# Redesigning a Minibinder Against Phosphoglycolate Phosphatase

The target is phosphoglycolate phosphatase from Bacteriovoracaceae.

Target sequence: MKKLNVSGLIIFDHDGTLVNTNDHDYTLYSGMRELLQLLKLHGLHLSVWTARSNQSTTQSLARLDILDLFDDIYGHDDGAPKPNAMGLERLSAGYTKNQVLHIGDSRADIEGAQGFGIEVIAACWNNPNQVQNFMQKTSMVASSVDDCKEFIAKKFNLNFDTKK

Starting minibinder, the first reference: MSFSEEELKAKAEFYVKAILEKFPNIDLEGLTWEQAKAFWRYQFKRFGRLAGEDPEITDEELKLLAKFGMEEYRRRMQ

Predicted complex (target, then binder):
């Protein structure tokens, strides 16, 4: 069982959501490190659901100094890939579905999360031309990391201005 | 605080064996010391959760775990 004393889990996609993989040297999207640290400060658990391998993702997060913010990683070398919900089922073991939020930038993220029955934020800061498409699929479409932060605060009833 | 040096070395050796069985091509050589500590904190928590626990580790214990983990990794990758 993964959860002991925490009521919320956020499952991030890697490519196009956490990490800009279009660069030769992978970088975090602007504001992402600060957001992840803030989420941990408020007691949320974090995990990764990725089309990339678990191994490659573990190395990426380690090199970006954010690996120890995460509880677990599910990649294509762990089982059925997105949009099959196996990864979400495994990562969210021990949580009720209303405690879990997925954040991803692809159709597979949206379809997988909705098919599993959890809420999903469509992350559009890497690909803004997807905003209109995803607005037809989910009410939570984030054009920026700040938009994403606001959706998270509302879902988990958090006030980021007073906690640090 | 609750782990002896011997226990931390044994944990590191177990973690490295399990990690390399699942991820034989993992490359840890490029990590700075801070990144290595973060890596071993992640593994400590992950293996604890796999055992049904939510363990804590002090900064001093983590330094030893990370030292032993990197030493064992390097030894096996020779």
């Amino acid at each position: 069982m993964k959860k002991l004393n925490v009521s919320g889990l956020i499952i991030f996609d890697h490519d196009g959501t956490l990490v800009n993989t279009n660069d030769h040297d992978y970088t975090l999207y602007s504001g992402m490190r600060e957001l992840l640290q803030l989420l941990k400060l408020h007691g949320l658990h974090l995990s990764v659901w990725t089309a990339r391998s678990n191994q490659s993702t573990t190395q990426s997060l380690a090199r970006l100094d954010i690996l120890d913010l995460f509880d677990d990683i599910y990649g294509h070398d762990d089982g059925a890939p997105k949009p099959n919900a196996m990864g979400l089922e495994r990562l969210s073991a021990g949580y009720t579905k209303n405690q879990v939020l997925h954040i991803g930038d692809s159709r597979a993220d949206i379809e997988g999360a909705q098919g599993f029955g959890i809420e999903v934020i469509a992350a559009c800061w890497n690909n803004p031309n997807q905003v209109q498409n995803f607005m037809q699929k989910t009410s939570m479409v984030a054009s920026s990391v700040d938009d994403c932060k606001e959706f998270i605060a509302k879902k988990f009833n958090l006030n980021f201005d007073t906690k640090k | 605080m609750s782990f002896s040096e011997e226990e931390l070395k044994a944990k590191a050796e177990f973690y490295v064996k399990a990690i390399l069985e699942k991820f034989p091509n993992i490359d840890l050589e490029g990590l700075t010391w801070e990144q290595a500590k973060a890596f071993w904190r992640y593994q400590f928590k992950r293996f604890g959760r796999l055992a049904g626990e939510d363990p804590e580790i002090t900064d001093e214990e983590l330094k030893l775990l990370a030292k032993f983990g990197m030493e064992e990794y390097r030894r096996r990758m020779q």

Every structure and every binding outcome described here is a computer prediction, not a laboratory measurement.

## F23M/F39H/R49E

Q: What happens when loop residue Phe23 becomes methionine while, on helix 2, Phe39 becomes histidine and Arg49 becomes glutamate?

A: The mutant ranks far lower, so the reference stays. In the reference, Phe23 packs on the target's Asn54 and Gln55, Phe39 on Thr58 and Leu67, and Arg49 forms a salt bridge with Asp71. The new side chains have no reliable modelled placement. Glutamate would probably repel Asp71, but three substitutions together can't be separated.

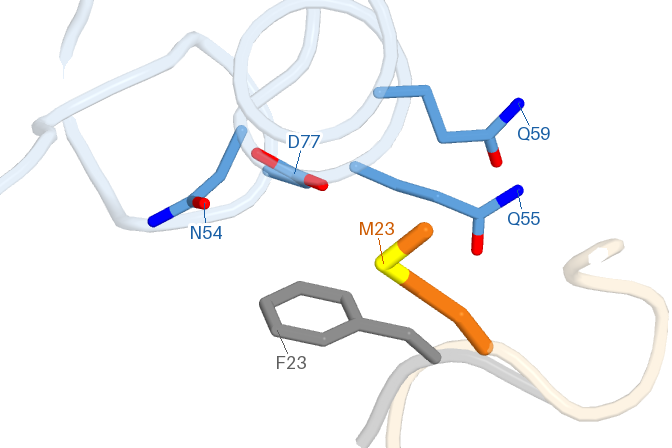
F23M beside target residues Asn54, Gln55, Gln59 and Asp77 (blue), with the old side chain in gray and the new one in orange. Dashes in these pictures mark polar contacts in a single prediction; the text goes by what most predictions agree on, which may be fewer bonds.

## D27T/Y42E

Q: How does the design respond when Asp27, in the loop, becomes threonine and Tyr42, on helix 2, becomes glutamate?

A: This pair is predicted to be strongly deleterious, and the reference is kept. Asp27 had a salt bridge with the target's Arg63, while Tyr42 packed on Leu67, Phe70, Asp72 and Ile73. Where the replacements settle is unclear. Both changes look unfavorable on charge: one removes a partner for Arg63, and the other puts an acid near Asp72.

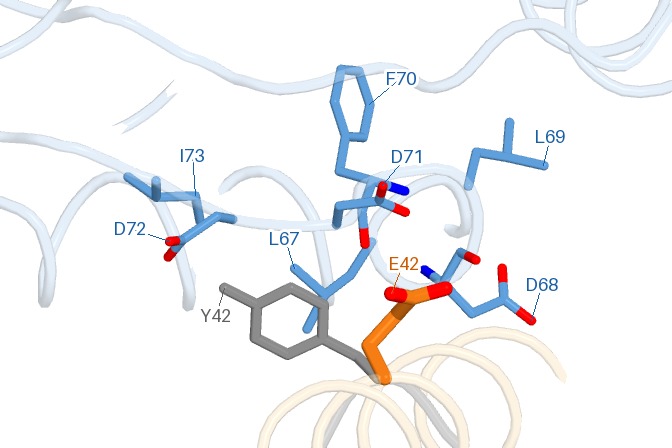
Y42E near target residues Leu67, Phe70, Asp72 and Ile73.

## F23Y/R46P

Q: Can Phe23 gain a hydroxyl, as tyrosine, while Arg46 on helix 2 becomes proline?

A: Together the substitutions are predicted to impair binding severely; the reference is unchanged. Phe23 packs on Asn54 and Gln55 of the target, whereas Arg46 only grazes Asp71 and Asp72. The model places neither new residue with confidence. Proline tends to disrupt helices, which may matter more than the modest change at 23, though the pair leaves that open.

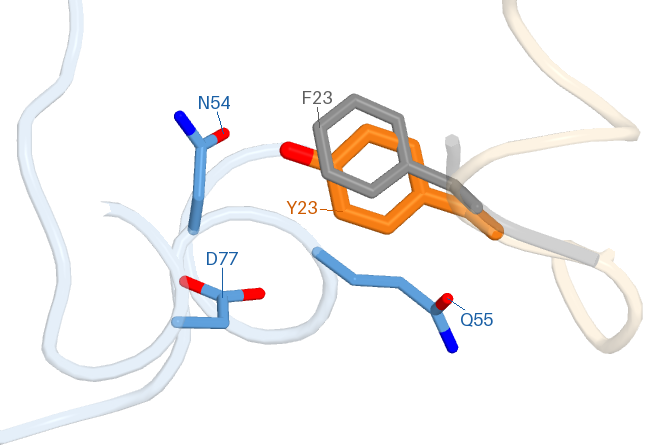
F23Y beside target residues Asn54, Gln55 and Asp77.

## R49Y

Q: Does an aromatic side chain serve at helix 2 position 49, where the reference has arginine?

A: The mutant ranks far lower and is not carried forward. Arg49 packs on the target's Asp71, pairs with its charge and hydrogen-bonds to its backbone. Tyrosine's own contacts can't be read reliably, but it is neutral, so losing the positive charge beside Asp71 is a likely cause.

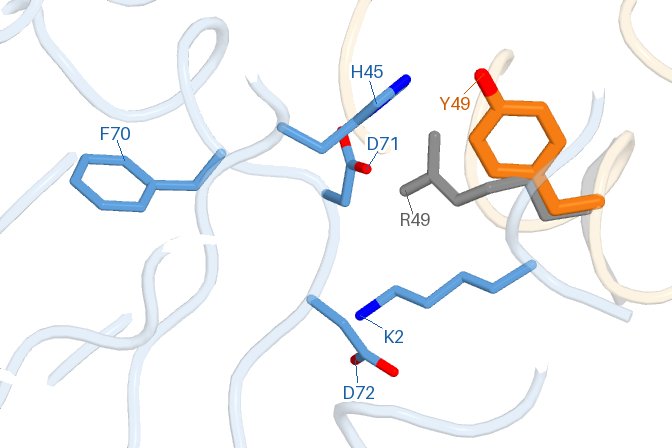
R49Y near target residues Lys2, His45, Phe70, Asp71 and Asp72.

## D54V

Q: What does valine do in place of Asp54, a loop residue?

A: The substitution is predicted to be deleterious, so the reference remains. Asp54 has no steady contact with the target, and valine's position is uncertain. The contacts therefore don't explain the result.

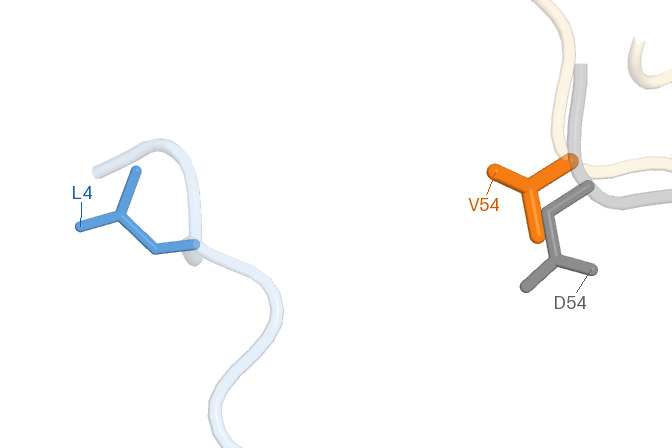
D54V and the nearby target residue Leu4.

## G30Y

Q: Is there room for tyrosine at Gly30, in the loop before helix 2?

A: Tyrosine is predicted to be harmful here, and the reference keeps its glycine. Gly30 only brushes the target's Arg63. The model doesn't settle on a position for the new ring; its bulk may be hard to fit.

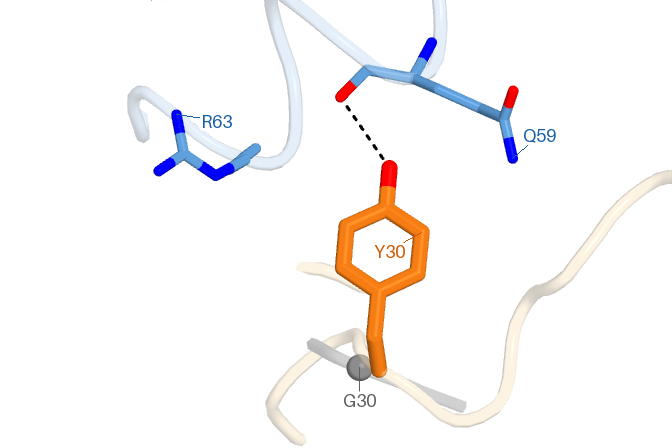
G30Y beside target residues Gln59 and Arg63.

## Q35N

Q: Gln35 sits on helix 2. Will asparagine, with the same amide on a shorter side chain, do its job?

A: No: the mutant ranks far lower, and the reference holds. Gln35 hydrogen-bonds to the backbone of the target's Arg63 and to Asp65, and packs on both residues. Asparagine's contacts are not resolved. Since the chemical group is the same, the shorter reach is the likelier problem.

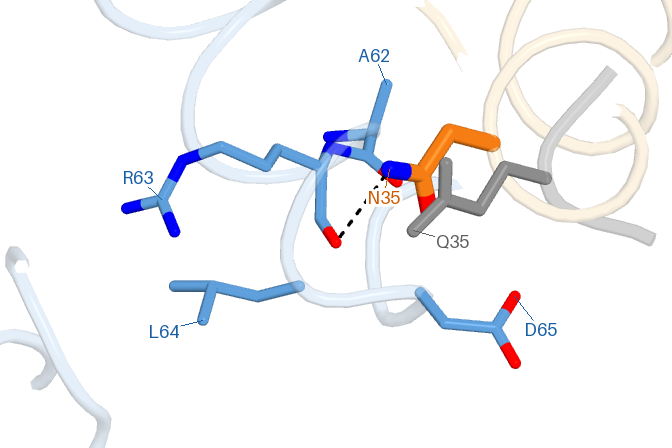
Q35N near target residues Ala62, Arg63, Leu64 and Asp65.

## Q35D/R46A/R49K

Q: How do three helix 2 substitutions fare together: Gln35 to aspartate, Arg46 to alanine and Arg49 to lysine?

A: They are predicted to be highly deleterious as a set, leaving the reference in place. Gln35 contacts Arg63 and Asp65 on the target, Arg49 binds Asp71, and Arg46 lies at the edge of Asp71 and Asp72. No new contact can be assigned with confidence. Aspartate is shorter than glutamine, which may cost contact at 35, but the blame can't be divided.

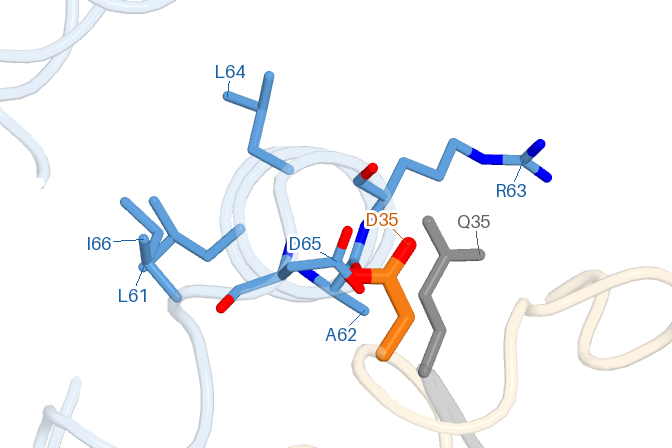
Q35D beside target residues Ala62, Arg63 and Asp65.

## F23S/Q35E/R41N

Q: What if Phe23 in the loop becomes serine, while Gln35 and Arg41 on helix 2 become glutamate and asparagine?

A: This mutant ranks lower than the reference, which is retained. Phe23 packed on Asn54 and Gln55, Gln35 engaged Arg63 and Asp65, and Arg41 formed a salt bridge with the target's Asp68. The replacements lack a dependable pose. Serine gives up hydrophobic surface and asparagine gives up charge, so either could contribute; the test doesn't say which does.

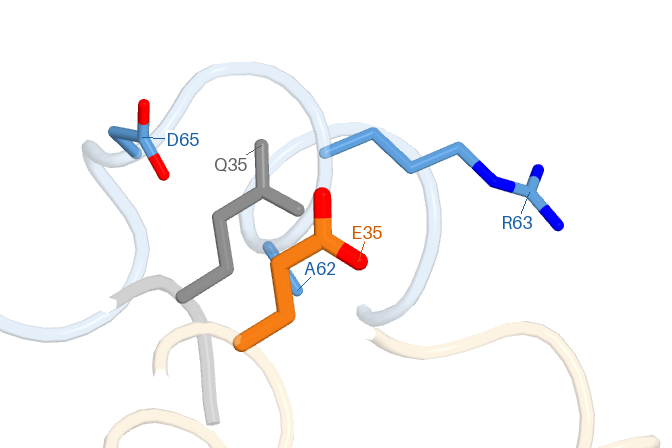
Q35E near target residues Ala62, Arg63 and Asp65.

## L31Y/R41P/R46M

Q: Can loop residue Leu31 become tyrosine while helix 2 takes proline at Arg41 and methionine at Arg46?

A: The combination is predicted to be very harmful, and none of it is carried forward. Leu31 packs on the target's Ala62, Arg41 pairs with Asp68, and Arg46 makes only marginal contact with Asp71 and Asp72. The new arrangement is uncertain. R41P removes a positive charge and puts a helix-disrupting residue in helix 2, a plausible but unisolated cause.

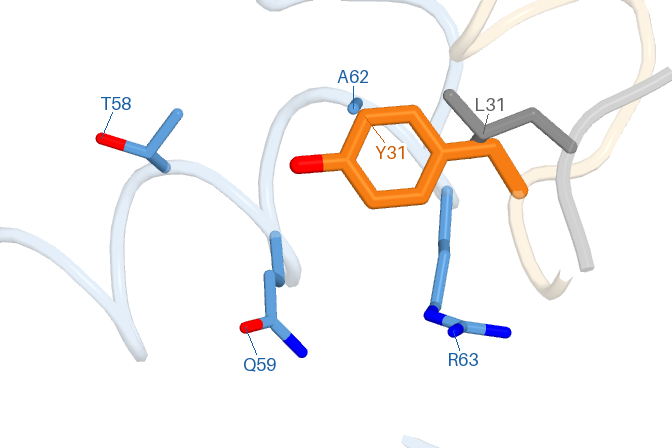
L31Y beside target residues Thr58, Gln59, Ala62 and Arg63.

## A38H

Q: Does histidine fit at Ala38, on helix 2?

A: It is predicted to impair binding greatly, so alanine stays in the reference. Ala38 packs closely on the target's Asp68. Histidine has no trustworthy placement in the model, and its much larger side chain may be too big for this spot.

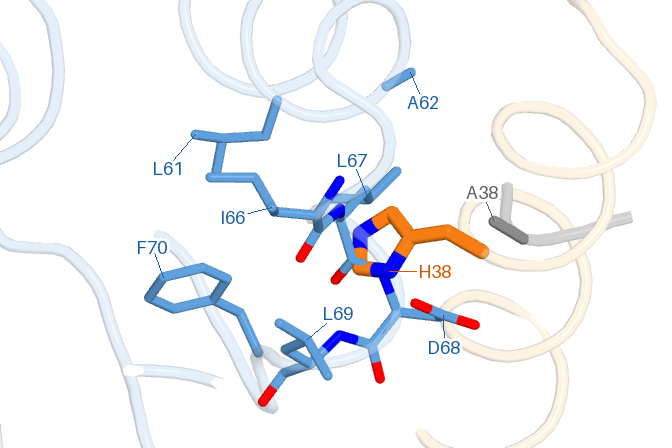
A38H near target residues Ala62, Leu67, Asp68 and Phe70.

## F23M

Q: What does methionine do at loop position 23 when it is the only substitution?

A: The mutant ranks far higher and becomes the new reference. Phe23 packed on Asn54 and Gln55; Met23 keeps Gln55 and reaches Thr58 instead of Asn54. Gln35 loses its hydrogen bond to Asp65, so not every contact improves. Methionine's flexible, nonpolar chain may suit this surface better than a rigid ring, though the contact changes alone hardly account for so large a gain.

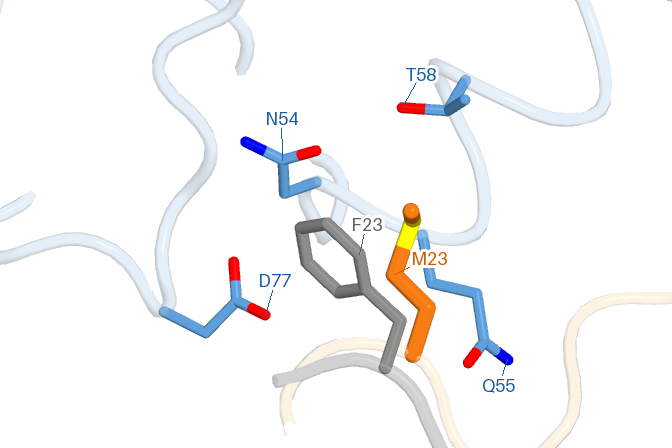
F23M beside target residues Asn54, Gln55, Thr58 and Asp77.

## R41K/Y42E/R46D

Q: With Met23 in place, how does helix 2 take lysine at Arg41, glutamate at Tyr42 and aspartate at Arg46?

A: The trio is predicted to be severely deleterious, and the Met23 reference stands. Arg41 pairs with the target's Asp68, Tyr42 packs on Leu67, Phe70, Asp72 and Ile73, and Arg46 just reaches Asp72. The new contacts are unresolved. R41K preserves charge, whereas the other two add acids near an already acidic surface, a probable but unseparated cause.

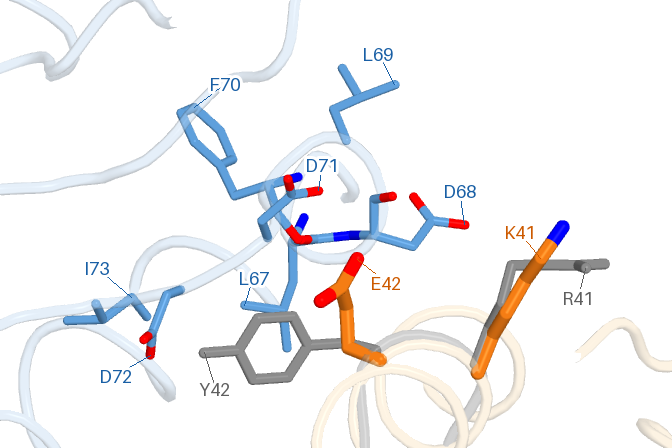
R41K and Y42E near target residues Leu67, Asp68, Phe70 and Asp72.

## G30S/G48S

Q: What do two serines bring, one replacing Gly30 in the loop and the other Gly48 on helix 2?

A: The pair is predicted to be beneficial, and both substitutions enter the reference. Neither glycine had a steady target contact. Ser30 now hydrogen-bonds to the target's Arg63, while Ser48 still touches nothing consistently. A small polar group at 30 may explain the gain, but G48S was not tested apart from it.

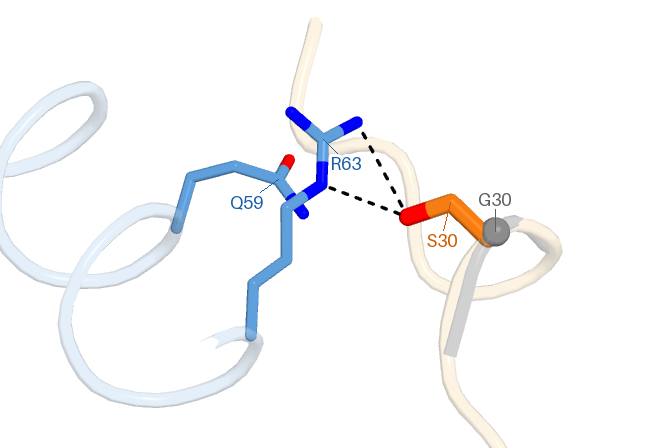
G30S beside target residues Gln59 and Arg63.

## E34K/Q35E/A38G

Q: How does helix 2 respond to lysine at Glu34, glutamate at Gln35 and glycine at Ala38?

A: This mutant ranks higher, and all three substitutions join the reference. Glu34 had only skirted the target's Asp65; Lys34 forms a salt bridge with it. Glu35 still packs on Arg63 and Asp65 but loses Gln35's hydrogen bond to the Arg63 backbone, and Gly38 has less contact with Asp68 than alanine did. Lysine's charge opposite Asp65 is the clearest gain, though the three were tested only together.

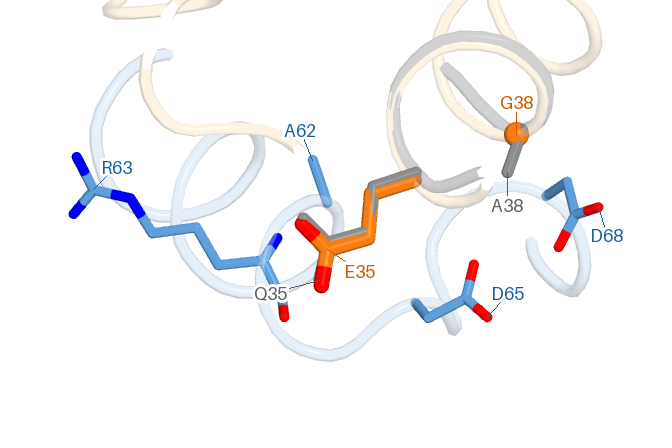
Q35E and A38G near target residues Ala62, Arg63, Asp65 and Asp68.

## E35D

Q: Glu35 now sits on helix 2. Can aspartate supply the same charge from a shorter side chain?

A: The substitution is predicted to be strongly harmful, so glutamate remains. Glu35 packs on Arg63 and Asp65; Asp35 shifts to Ala62 and Arg63. Lys34 gains packing on Asp65, but elsewhere Lys22 loses Asn54, Met23 loses Thr58 and Asp27 loses its salt bridge with Arg63. With charge unchanged, side-chain length is the likely issue.

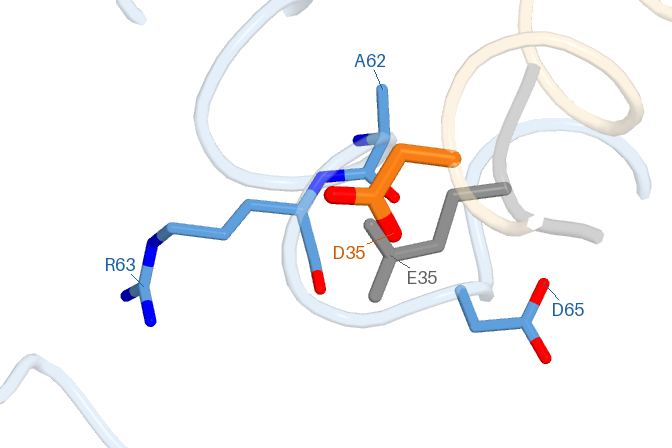
E35D beside target residues Ala62, Arg63 and Asp65.

## R49E

Q: What follows from reversing the charge of Arg49 on helix 2, with glutamate as the sole substitution?

A: The mutant ranks far lower and the reference is unchanged. Arg49 hydrogen-bonds to the backbone of the target's Asp71; Glu49 loses that and merely nears Lys2. Lys34 gains packing on Asp65, while Ile26 loses its packing on Gln59. Repulsion between glutamate and Asp71 is a reasonable explanation.

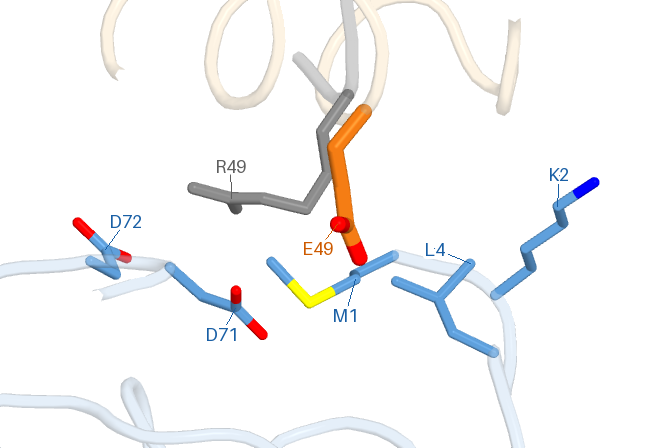
R49E near target residues Lys2, Asp71 and Asp72.

## The best design

The best design overall is the last reference, carrying F23M/G30S/G48S/E34K/Q35E/A38G. It ranks far higher than the starting minibinder, and its interface is modelled with confidence.

Final sequence: MSFSEEELKAKAEFYVKAILEKMPNIDLESLTWKEAKGFWRYQFKRFSRLAGEDPEITDEELKLLAKFGMEEYRRRMQ

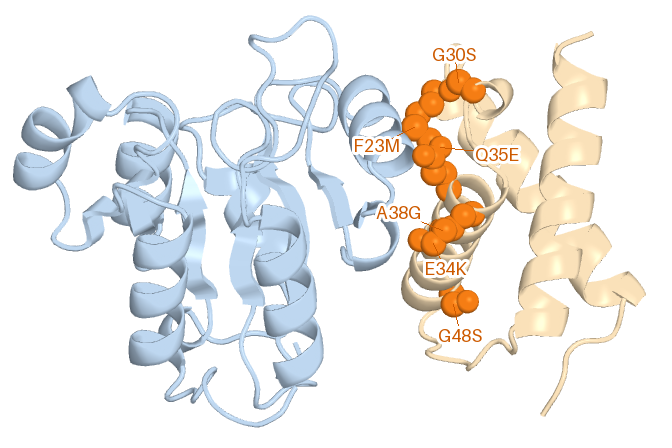
The whole final complex, with the target in pale blue, the binder in pale orange and the changed side chains as orange spheres.

## What this target wants from a binder

The predictions favor a binder whose loop and second helix share the work. In the loop, position 23 favors flexible, nonpolar methionine against Gln55 and Thr58. Asp27 answers Arg63 with opposite charge, and position 30 favors something small: serine came with a gain, tyrosine with a loss.

On helix 2, the target's acidic residues call for positive charge. Lys34 pairs with Asp65, and Arg49 looks especially valuable beside Asp71: tyrosine and glutamate each fail there alone, and lysine fails in a combination that leaves its own effect unknown. Arg41 lies against Asp68, though its replacements were tested only in groups. Position 35 favors a longer side chain, glutamine or glutamate, over asparagine or aspartate. Phe39 and Tyr42 supply aromatic packing around Leu67, and position 38 favors a very small residue.

What to avoid, on these predictions, is acid facing Asp71 or Asp72, bulk at 30 or 38, and a shortened side chain at 35. Proline within helix 2 is also a poor bet, although it was tried only alongside other changes. Asp54 is a reminder that a residue without steady target contacts can still matter, for reasons the contacts don't show.